Mutating an antibody Fv against the BrnT toxin

The target was BrnT, the ribonuclease toxin of a bacterial type II toxin-antitoxin system.

Target sequence: MKNPRLSSSINLKSDRLLEIRAKSEGEPRFLLIGMISEKHWSAVVTYREERIRLISVRRSRKKEVDIYES

Starting Fv, with VH and VL each numbered sequentially: VH: EVQLQESGAELVRPGTSVKMSCKAAGYTFTKYPMGWVKQRPGHGLEWIGDIIAGNGYTNYNEKFKGKATLTADTSSSTAYMQLSSLTSEDSALYYCARHAKLLSKALDYWGQGTLVTVSA VL: DIVMTQSPASLSASVGETVTITCRASENVYDMLTWYQQKQGKSPQLLVYNAKRLAEGVPSRFSGSGSGTQFSLKINSLQPEDFGSYYCQHTSSLPLTFGTGTKLEIK

The predicted pose of the binder on its target:
Amino acid sequence: MKNPRLSSSINLKSDRLLEIRAKSEGEPRFLLIGMISEKHWSAVVTYREERIRLISVRRSRKKEVDIYES
Amino acid sequence: EVQLQESGAELVRPGTSVKMSCKAAGYTFTKYPMGWVKQRPGHGLEWIGDIIAGNGYTNYNEKFKGKATLTADTSSSTAYMQLSSLTSEDSALYYCARHAKLLSKALDYWGQGTLVTVSA
Amino acid sequence: DIVMTQSPASLSASVGETVTITCRASENVYDMLTWYQQKQGKSPQLLVYNAKRLAEGVPSRFSGSGSGTQFSLKINSLQPEDFGSYYCQHTSSLPLTFGTGTKLEIK
């Protein structure tokens, strides 16, 4: 389920976000992992025309949290 | 403020391995990929790969798989690259450089380079 | 692999001249194109990212343009500190290949 506060917080400074290149054909996709109010969220994005386009958002999976916290 | 300090020059023999280091300061080491770039006269710049510290999440240029191994130590904020089975083709200047993230994936800060000379 | 070809390979110009160098990608790289400047004996430095955004501290006489497969770097009113080598790099897909390079020399 999307959280409106998560969408706003995804615009936070990159120092708090982890970005992993995701597999894709054609247009590049990236997984952004971040933390809001002690909860980890993961977003799939693309970068187009100097903008971040959000494809999906969800709670982070365990493997994603492990990478973020390592 | 961001600083990347690479280890000193290496003179090594063919068939051996070498491990160089890149100490990072001035930013959150675990949240930016560290890239590695090879420079030889006549061959320009070649991207070797990158690593996100911690769990060691890596991407390699296929050309360098089996040649280069990227690791990192989060406690010392240091990235490492090991080159194995050295040949004269591995003689080059090797840079570490930080990948920016979000809108840009540019290498925004570079180390001074580590010169590797492979000599019989 | 996406092949990045720069033109010209070398260029001689005088202080005060305006020059343009180009970078062509063998496949669409969108706007994920970066320019680096490398002065003799120094590490490369970020100059332009996302095809046309100047890095911090880069003078406005530099400008980047293009998208897709055709990109240009323009330097208006060359200054002595602008001589050196210029490299493009795409970051669209792995591997993140560099262009062939352009050496800019003083005439």

Nothing was assayed; every structure and every effect on binding was predicted by a model.

1. The predicted effect of VH Tyr32Met with VL Ser92Gly was a large reduction in binding. VH Tyr32 had hydrogen-bonded to the target's Ser14 and Asp15, and the VL Ser92 backbone to its Arg21. Methionine lacks the hydroxyl and glycine may have loosened CDR-L3, but the complex could not be modelled reliably.

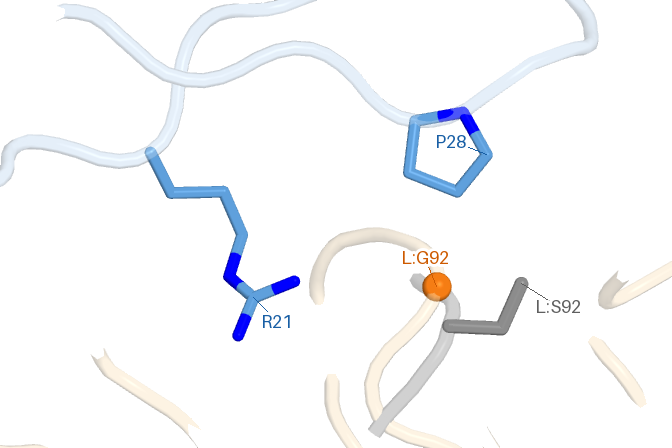
VL Ser92Gly near the target's Arg21 and Pro28, with the old side chain gray, the new orange and target residues blue. Only one of the repeated predictions is pictured each time, with dashes for its possible hydrogen bonds; only those that persist from model to model count as bonds in the text.

2. With VH Thr30Val and VL Lys52Glu, predicted binding weakened sharply. VH Thr30 had only grazed the target's Leu18 and Ser70, and VL Lys52 had no steady partner. No trustworthy pose emerged, and those sparse contacts did not explain the loss.

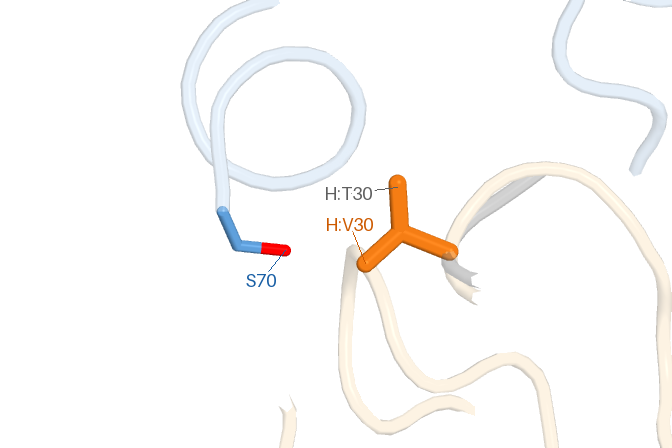
VH Thr30Val, overlaid on the earlier pose, with the target's Ser70.

3. For the Fv carrying VH Asn55Lys, VH Leu102Pro and VL Arg53Lys, predicted association was strongly disfavored relative to the running best. Its placement was uncertain. VH Asn55 had rested on the target's Ile67, and VL Arg53 had paired with its Glu50. VH Leu102 had packed against target Leu17 and Leu32 and made a backbone hydrogen bond to Glu19, which proline, lacking an amide hydrogen, may have disrupted.

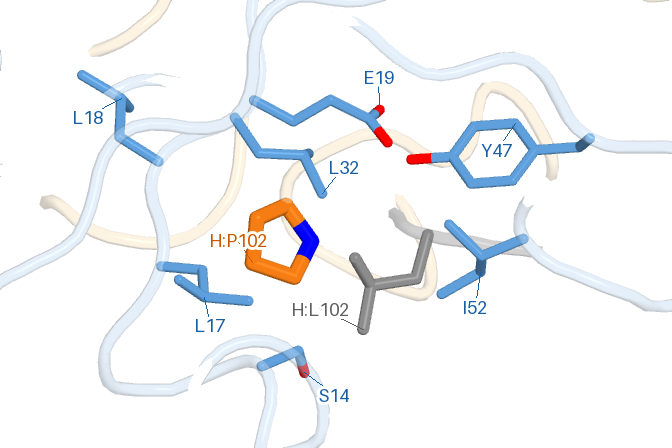
VH Leu102Pro, overlaid on the earlier pose, with the target's Leu17, Glu19 and Leu32.

4. The computed effect of VH Asn55Lys with VH Lys105Asp was an improvement. VH Lys105 had formed a salt bridge with the target's Glu19; aspartate paired with its Arg21 instead, keeping the contact with Phe30 but not Tyr47. VH Lys55 only brushed the target, while VH Ile52 and Tyr57 took over the packing on its Ile67. The new charge pairing plausibly helped, though it was not tested alone. This mutant became the running best.

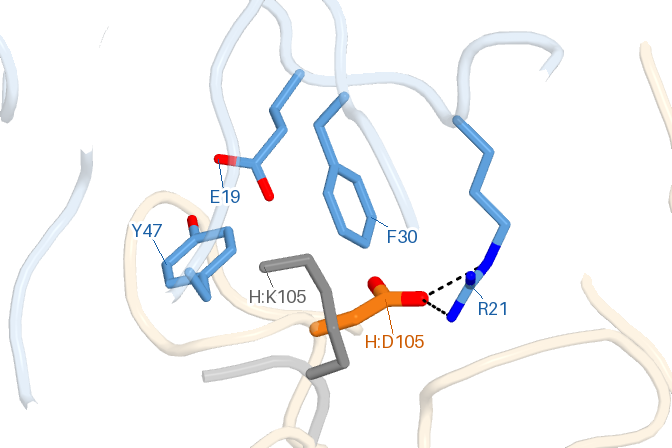
VH Lys105Asp with the target's Glu19, Arg21, Phe30 and Tyr47.

5. With VH Lys101Pro and VH Ser104Ala, modelled binding fell steeply. In CDR-H3, VH Lys101 had hydrogen-bonded to the target backbone at Ser14 and Leu17, and VH Ser104 had lain against target Tyr47. Both polar side chains were gone, but without a dependable pose the cause remained open.

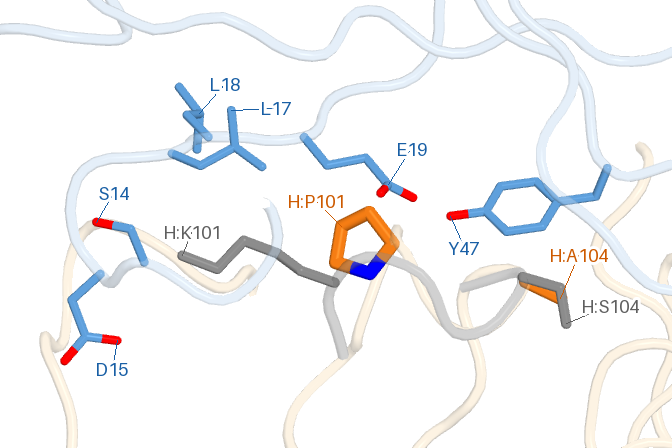
VH Lys101Pro and Ser104Ala, overlaid on the earlier pose, with the target's Ser14, Leu17 and Tyr47.

6. For the mutant with VL Asn50Trp and VL Ser92Leu, computed association was far less favorable. VL Asn50 had packed on the target's Tyr47, and the VL Ser92 backbone had bonded to its Arg21. The larger side chains may have crowded these sites, although the model found no convincing placement.

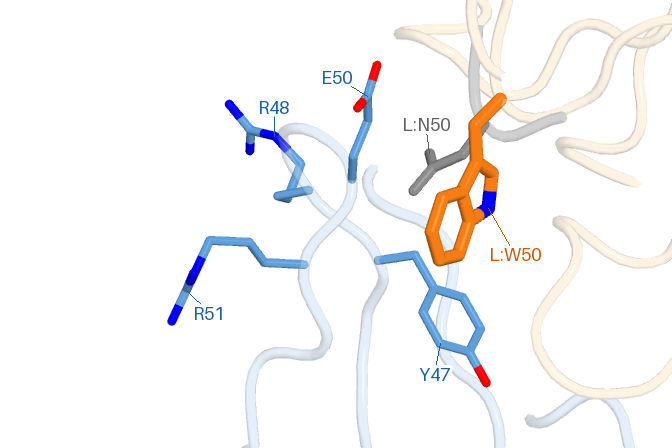
VL Asn50Trp with the target's Tyr47, Glu50 and Arg51.

7. The predicted effect of VH Ile52Val with VL Asp31Ser was neutral. The smaller VH Val52 still reached the target's Ile67 and added its Leu18. VL Ser31 gave up a hydrogen bond to the target's Glu49 backbone, suggesting that this bond was dispensable or compensated. The running best was unchanged.

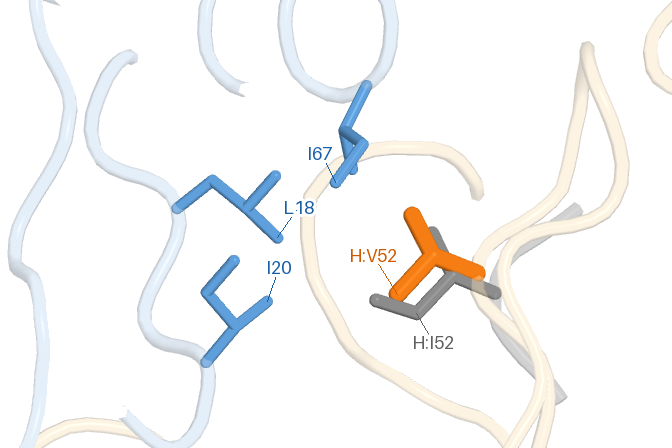
VH Ile52Val with the target's Leu18, Ile20 and Ile67.

8. With VH Lys101Arg and VL Asn50Ser, predicted binding weakened. VH Arg101 kept the hydrogen bonds to the target backbone and added contact with its Asp15. The shorter VL Ser50 scarcely reached target Tyr47, and VH Leu102 slipped off target Leu17, so lost packing was a plausible cause.

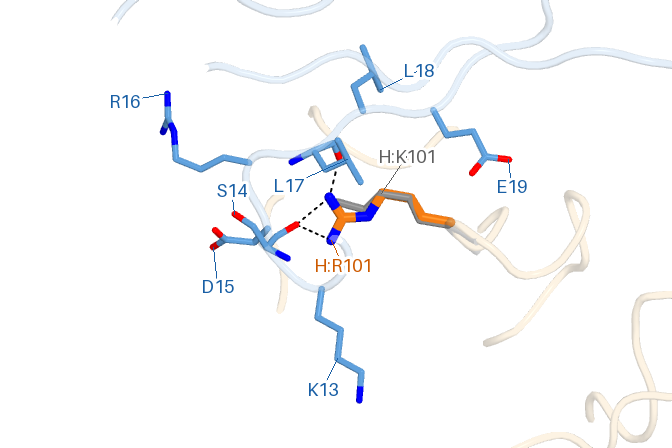
VH Lys101Arg with the target's Ser14, Asp15 and Leu17.

9. For the Fv carrying VH Lys31Arg and VL Tyr30Asn, modelled association was strongly disfavored. VH Arg31 held on to the target's Tyr68 and traded its Arg16 for Asp15 and Leu18. VL Tyr30 had covered target Gly26, Glu27 and Pro28 and hydrogen-bonded to the Glu27 backbone, whereas asparagine barely reached Pro28. Losing the ring seemed the likelier cause.

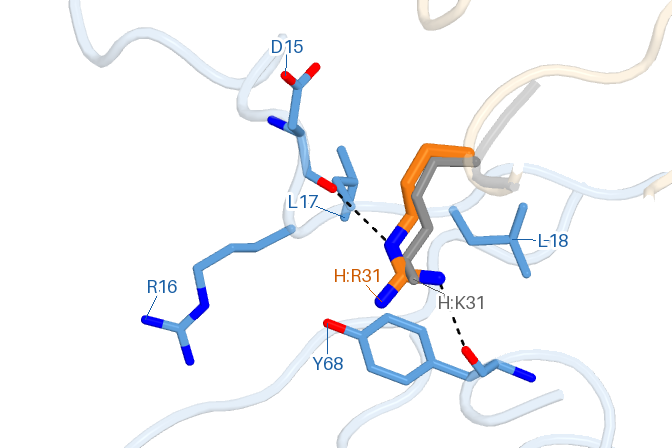
VH Lys31Arg with the target's Asp15, Arg16, Leu18 and Tyr68.

10. The computed effect of VH Ser104Asn, VH Asp105Val and VL Asp31Pro was a large reduction in binding. VH Asn104 stayed on the target's Tyr47, though VL Asn50 left it, and VL Pro31 exchanged the bond to target Glu49 for packing on Arg48. VH Val105 still touched target Phe30 but could not pair with Arg21, which probably contributed.

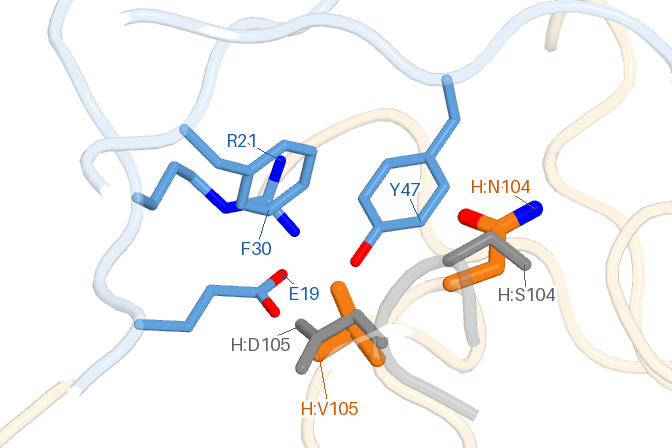
VH Asp105Val and Ser104Asn with the target's Arg21, Phe30 and Tyr47.

11. With VH Pro33Trp, Lys55Tyr and Leu107Phe, predicted binding held steady. VH Trp33 bonded to the target's Glu19 backbone and packed on its Ile20, VH Tyr55 spread over target Asp66, Ile67 and Ser70, and VH Phe107 stayed out of contact. Losses elsewhere, including the bond from VL Ser92 to target Arg21, may have offset these gains. The mutations were not kept.

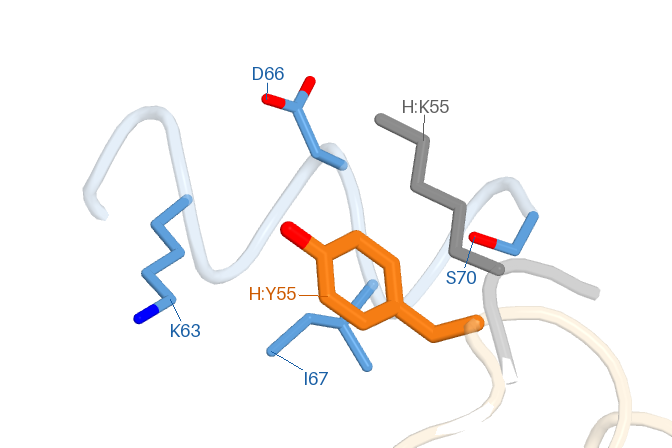
VH Lys55Tyr with the target's Asp66, Ile67 and Ser70.

12. For the mutant with VH Tyr27Leu, Leu102Tyr and Asp105Arg, predicted association was disfavored relative to the running best. VH position 27 made no steady contact either way. VH Tyr102 added hydrogen bonds to the target backbone but lost its packing on target Ile52 and its backbone bond to Tyr47. VH Arg105 regained the salt bridge to target Glu19 while sitting close to Arg21, where repulsion may have cancelled the benefit.

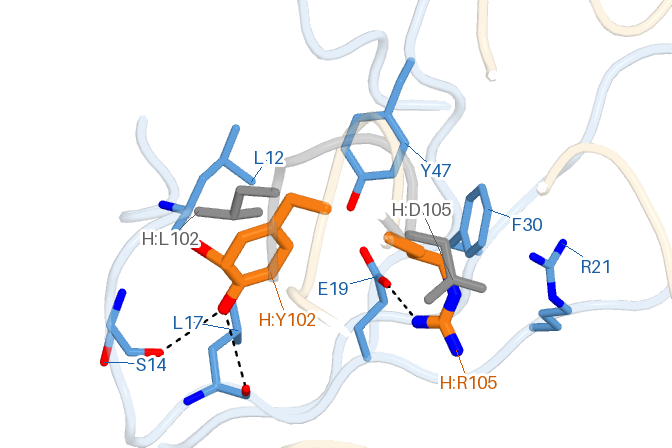
VH Leu102Tyr and Asp105Arg with the target's Leu17, Glu19, Arg21 and Tyr47.

13. The modelled effect of VH Tyr32His, VH Ser104Ala and VL Asp31Ser was an improvement. VH Ala104 packed on the target's Tyr47 as serine had, so the hydroxyl appeared unnecessary. Neither VH His32 nor VL Ser31 held a steady contact, and the interface offered no clear explanation for the gain. This mutant became the running best.

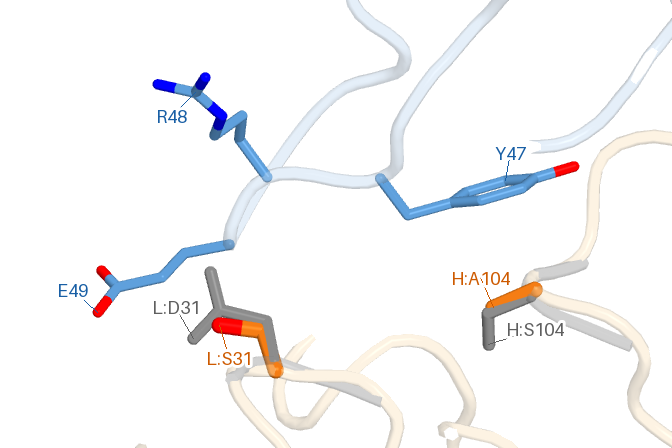
VL Asp31Ser and VH Ser104Ala with the target's Tyr47, Arg48 and Glu49.

14. With VL Lys52Gly, Thr91Asp and Leu94Tyr, computed binding weakened greatly. VL Lys52 had by now settled against the target's Glu50, while the VL Thr91 backbone and VL Leu94 side chain both held its Arg21. Two sites were altered at once, and no reliable pose showed which mattered.

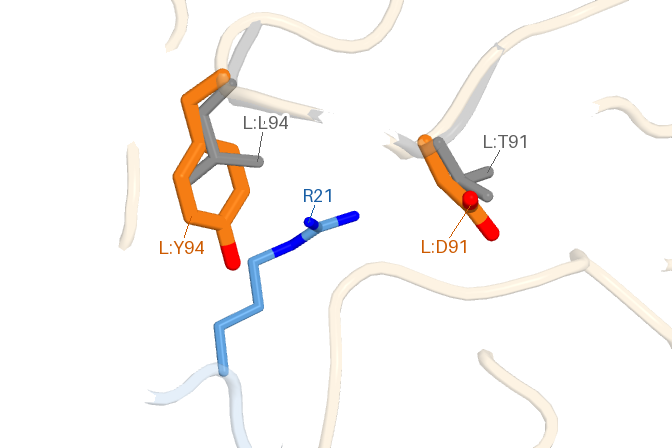
VL Leu94Tyr and Thr91Asp, overlaid on the earlier pose, with the target's Arg21.

15. For the Fv carrying VH Thr30Leu, Pro33Phe and Lys101Pro, predicted association was favored over the running best. VH Leu30 and Phe33 only skimmed the target. VH Pro101 gave up lysine's hydrogen bonds but packed on target Leu17 and Glu19, while VH Thr28 and His32 engaged target Asp15. Lys101Pro and Ser104Ala, unfavorable together in mutant 5, now coexisted, so their effect apparently depended on the surrounding residues. All three mutations were kept.

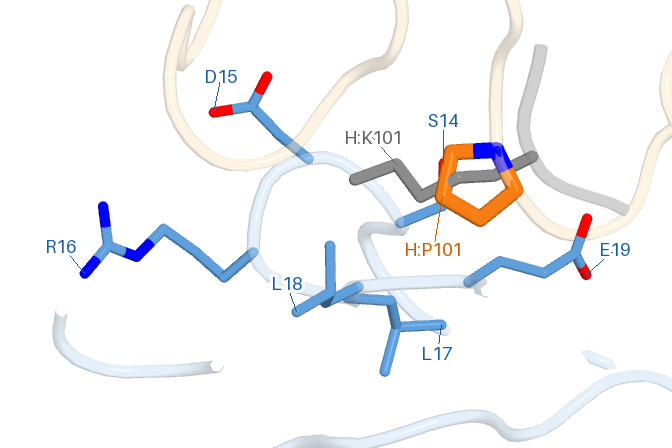
VH Lys101Pro with the target's Ser14, Asp15, Leu17 and Glu19.

Mutant 15 was the overall best, with a confidently modelled interface and far better predicted binding than the start. It carried VH Thr30Leu, Tyr32His, Pro33Phe, Asn55Lys, Lys101Pro, Ser104Ala and Lys105Asp, plus VL Asp31Ser.

Final sequence: VH: EVQLQESGAELVRPGTSVKMSCKAAGYTFLKHFMGWVKQRPGHGLEWIGDIIAGKGYTNYNEKFKGKATLTADTSSSTAYMQLSSLTSEDSALYYCARHAPLLADALDYWGQGTLVTVSA VL: DIVMTQSPASLSASVGETVTITCRASENVYSMLTWYQQKQGKSPQLLVYNAKRLAEGVPSRFSGSGSGTQFSLKINSLQPEDFGSYYCQHTSSLPLTFGTGTKLEIK

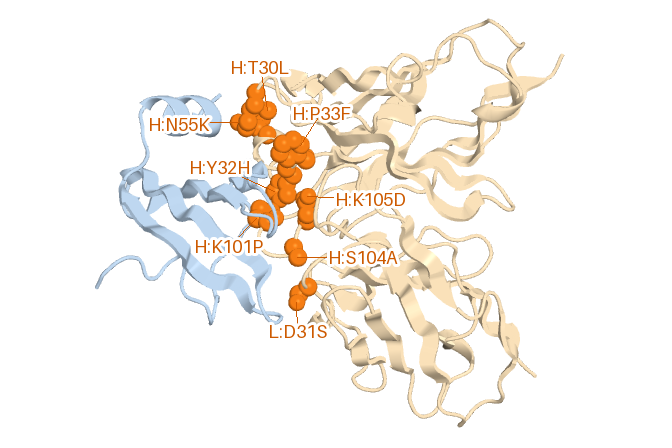
The final complex, with the target pale blue, the Fv pale orange and the mutated side chains as orange spheres.

Since every mutant combined changes, the preferences at single positions remained inferences. In CDR-H3, the predictions favored leucine at VH 102, packed against the target's Leu17, Leu32 and Ile52 with its backbone free to hydrogen-bond, and a small residue at VH 104 against target Tyr47. They favored an acid at VH 105 facing target Arg21, despite the nearby Glu19. That arginine was also held by the backbone of VL Thr91 and Ser92 and by VL Leu94.

Around this center, they favored an aromatic VL Tyr30 over target Gly26 to Pro28, VL Asn50 against target Tyr47, and a basic VL Lys52 paired with target Glu50. VH Thr28 supplied hydrogen bonds to target Asp15, while VH Lys31, Lys55 and Tyr57 covered the target's C-terminal Ile67 and Tyr68.

The predictions argued against mutants that removed the VL Tyr30 ring, replaced VH Leu102 or Asp105, or altered VL 50, VL 52 or the CDR-L3 residues around target Arg21. Added bulk and extra contacts did not by themselves ensure better predicted binding.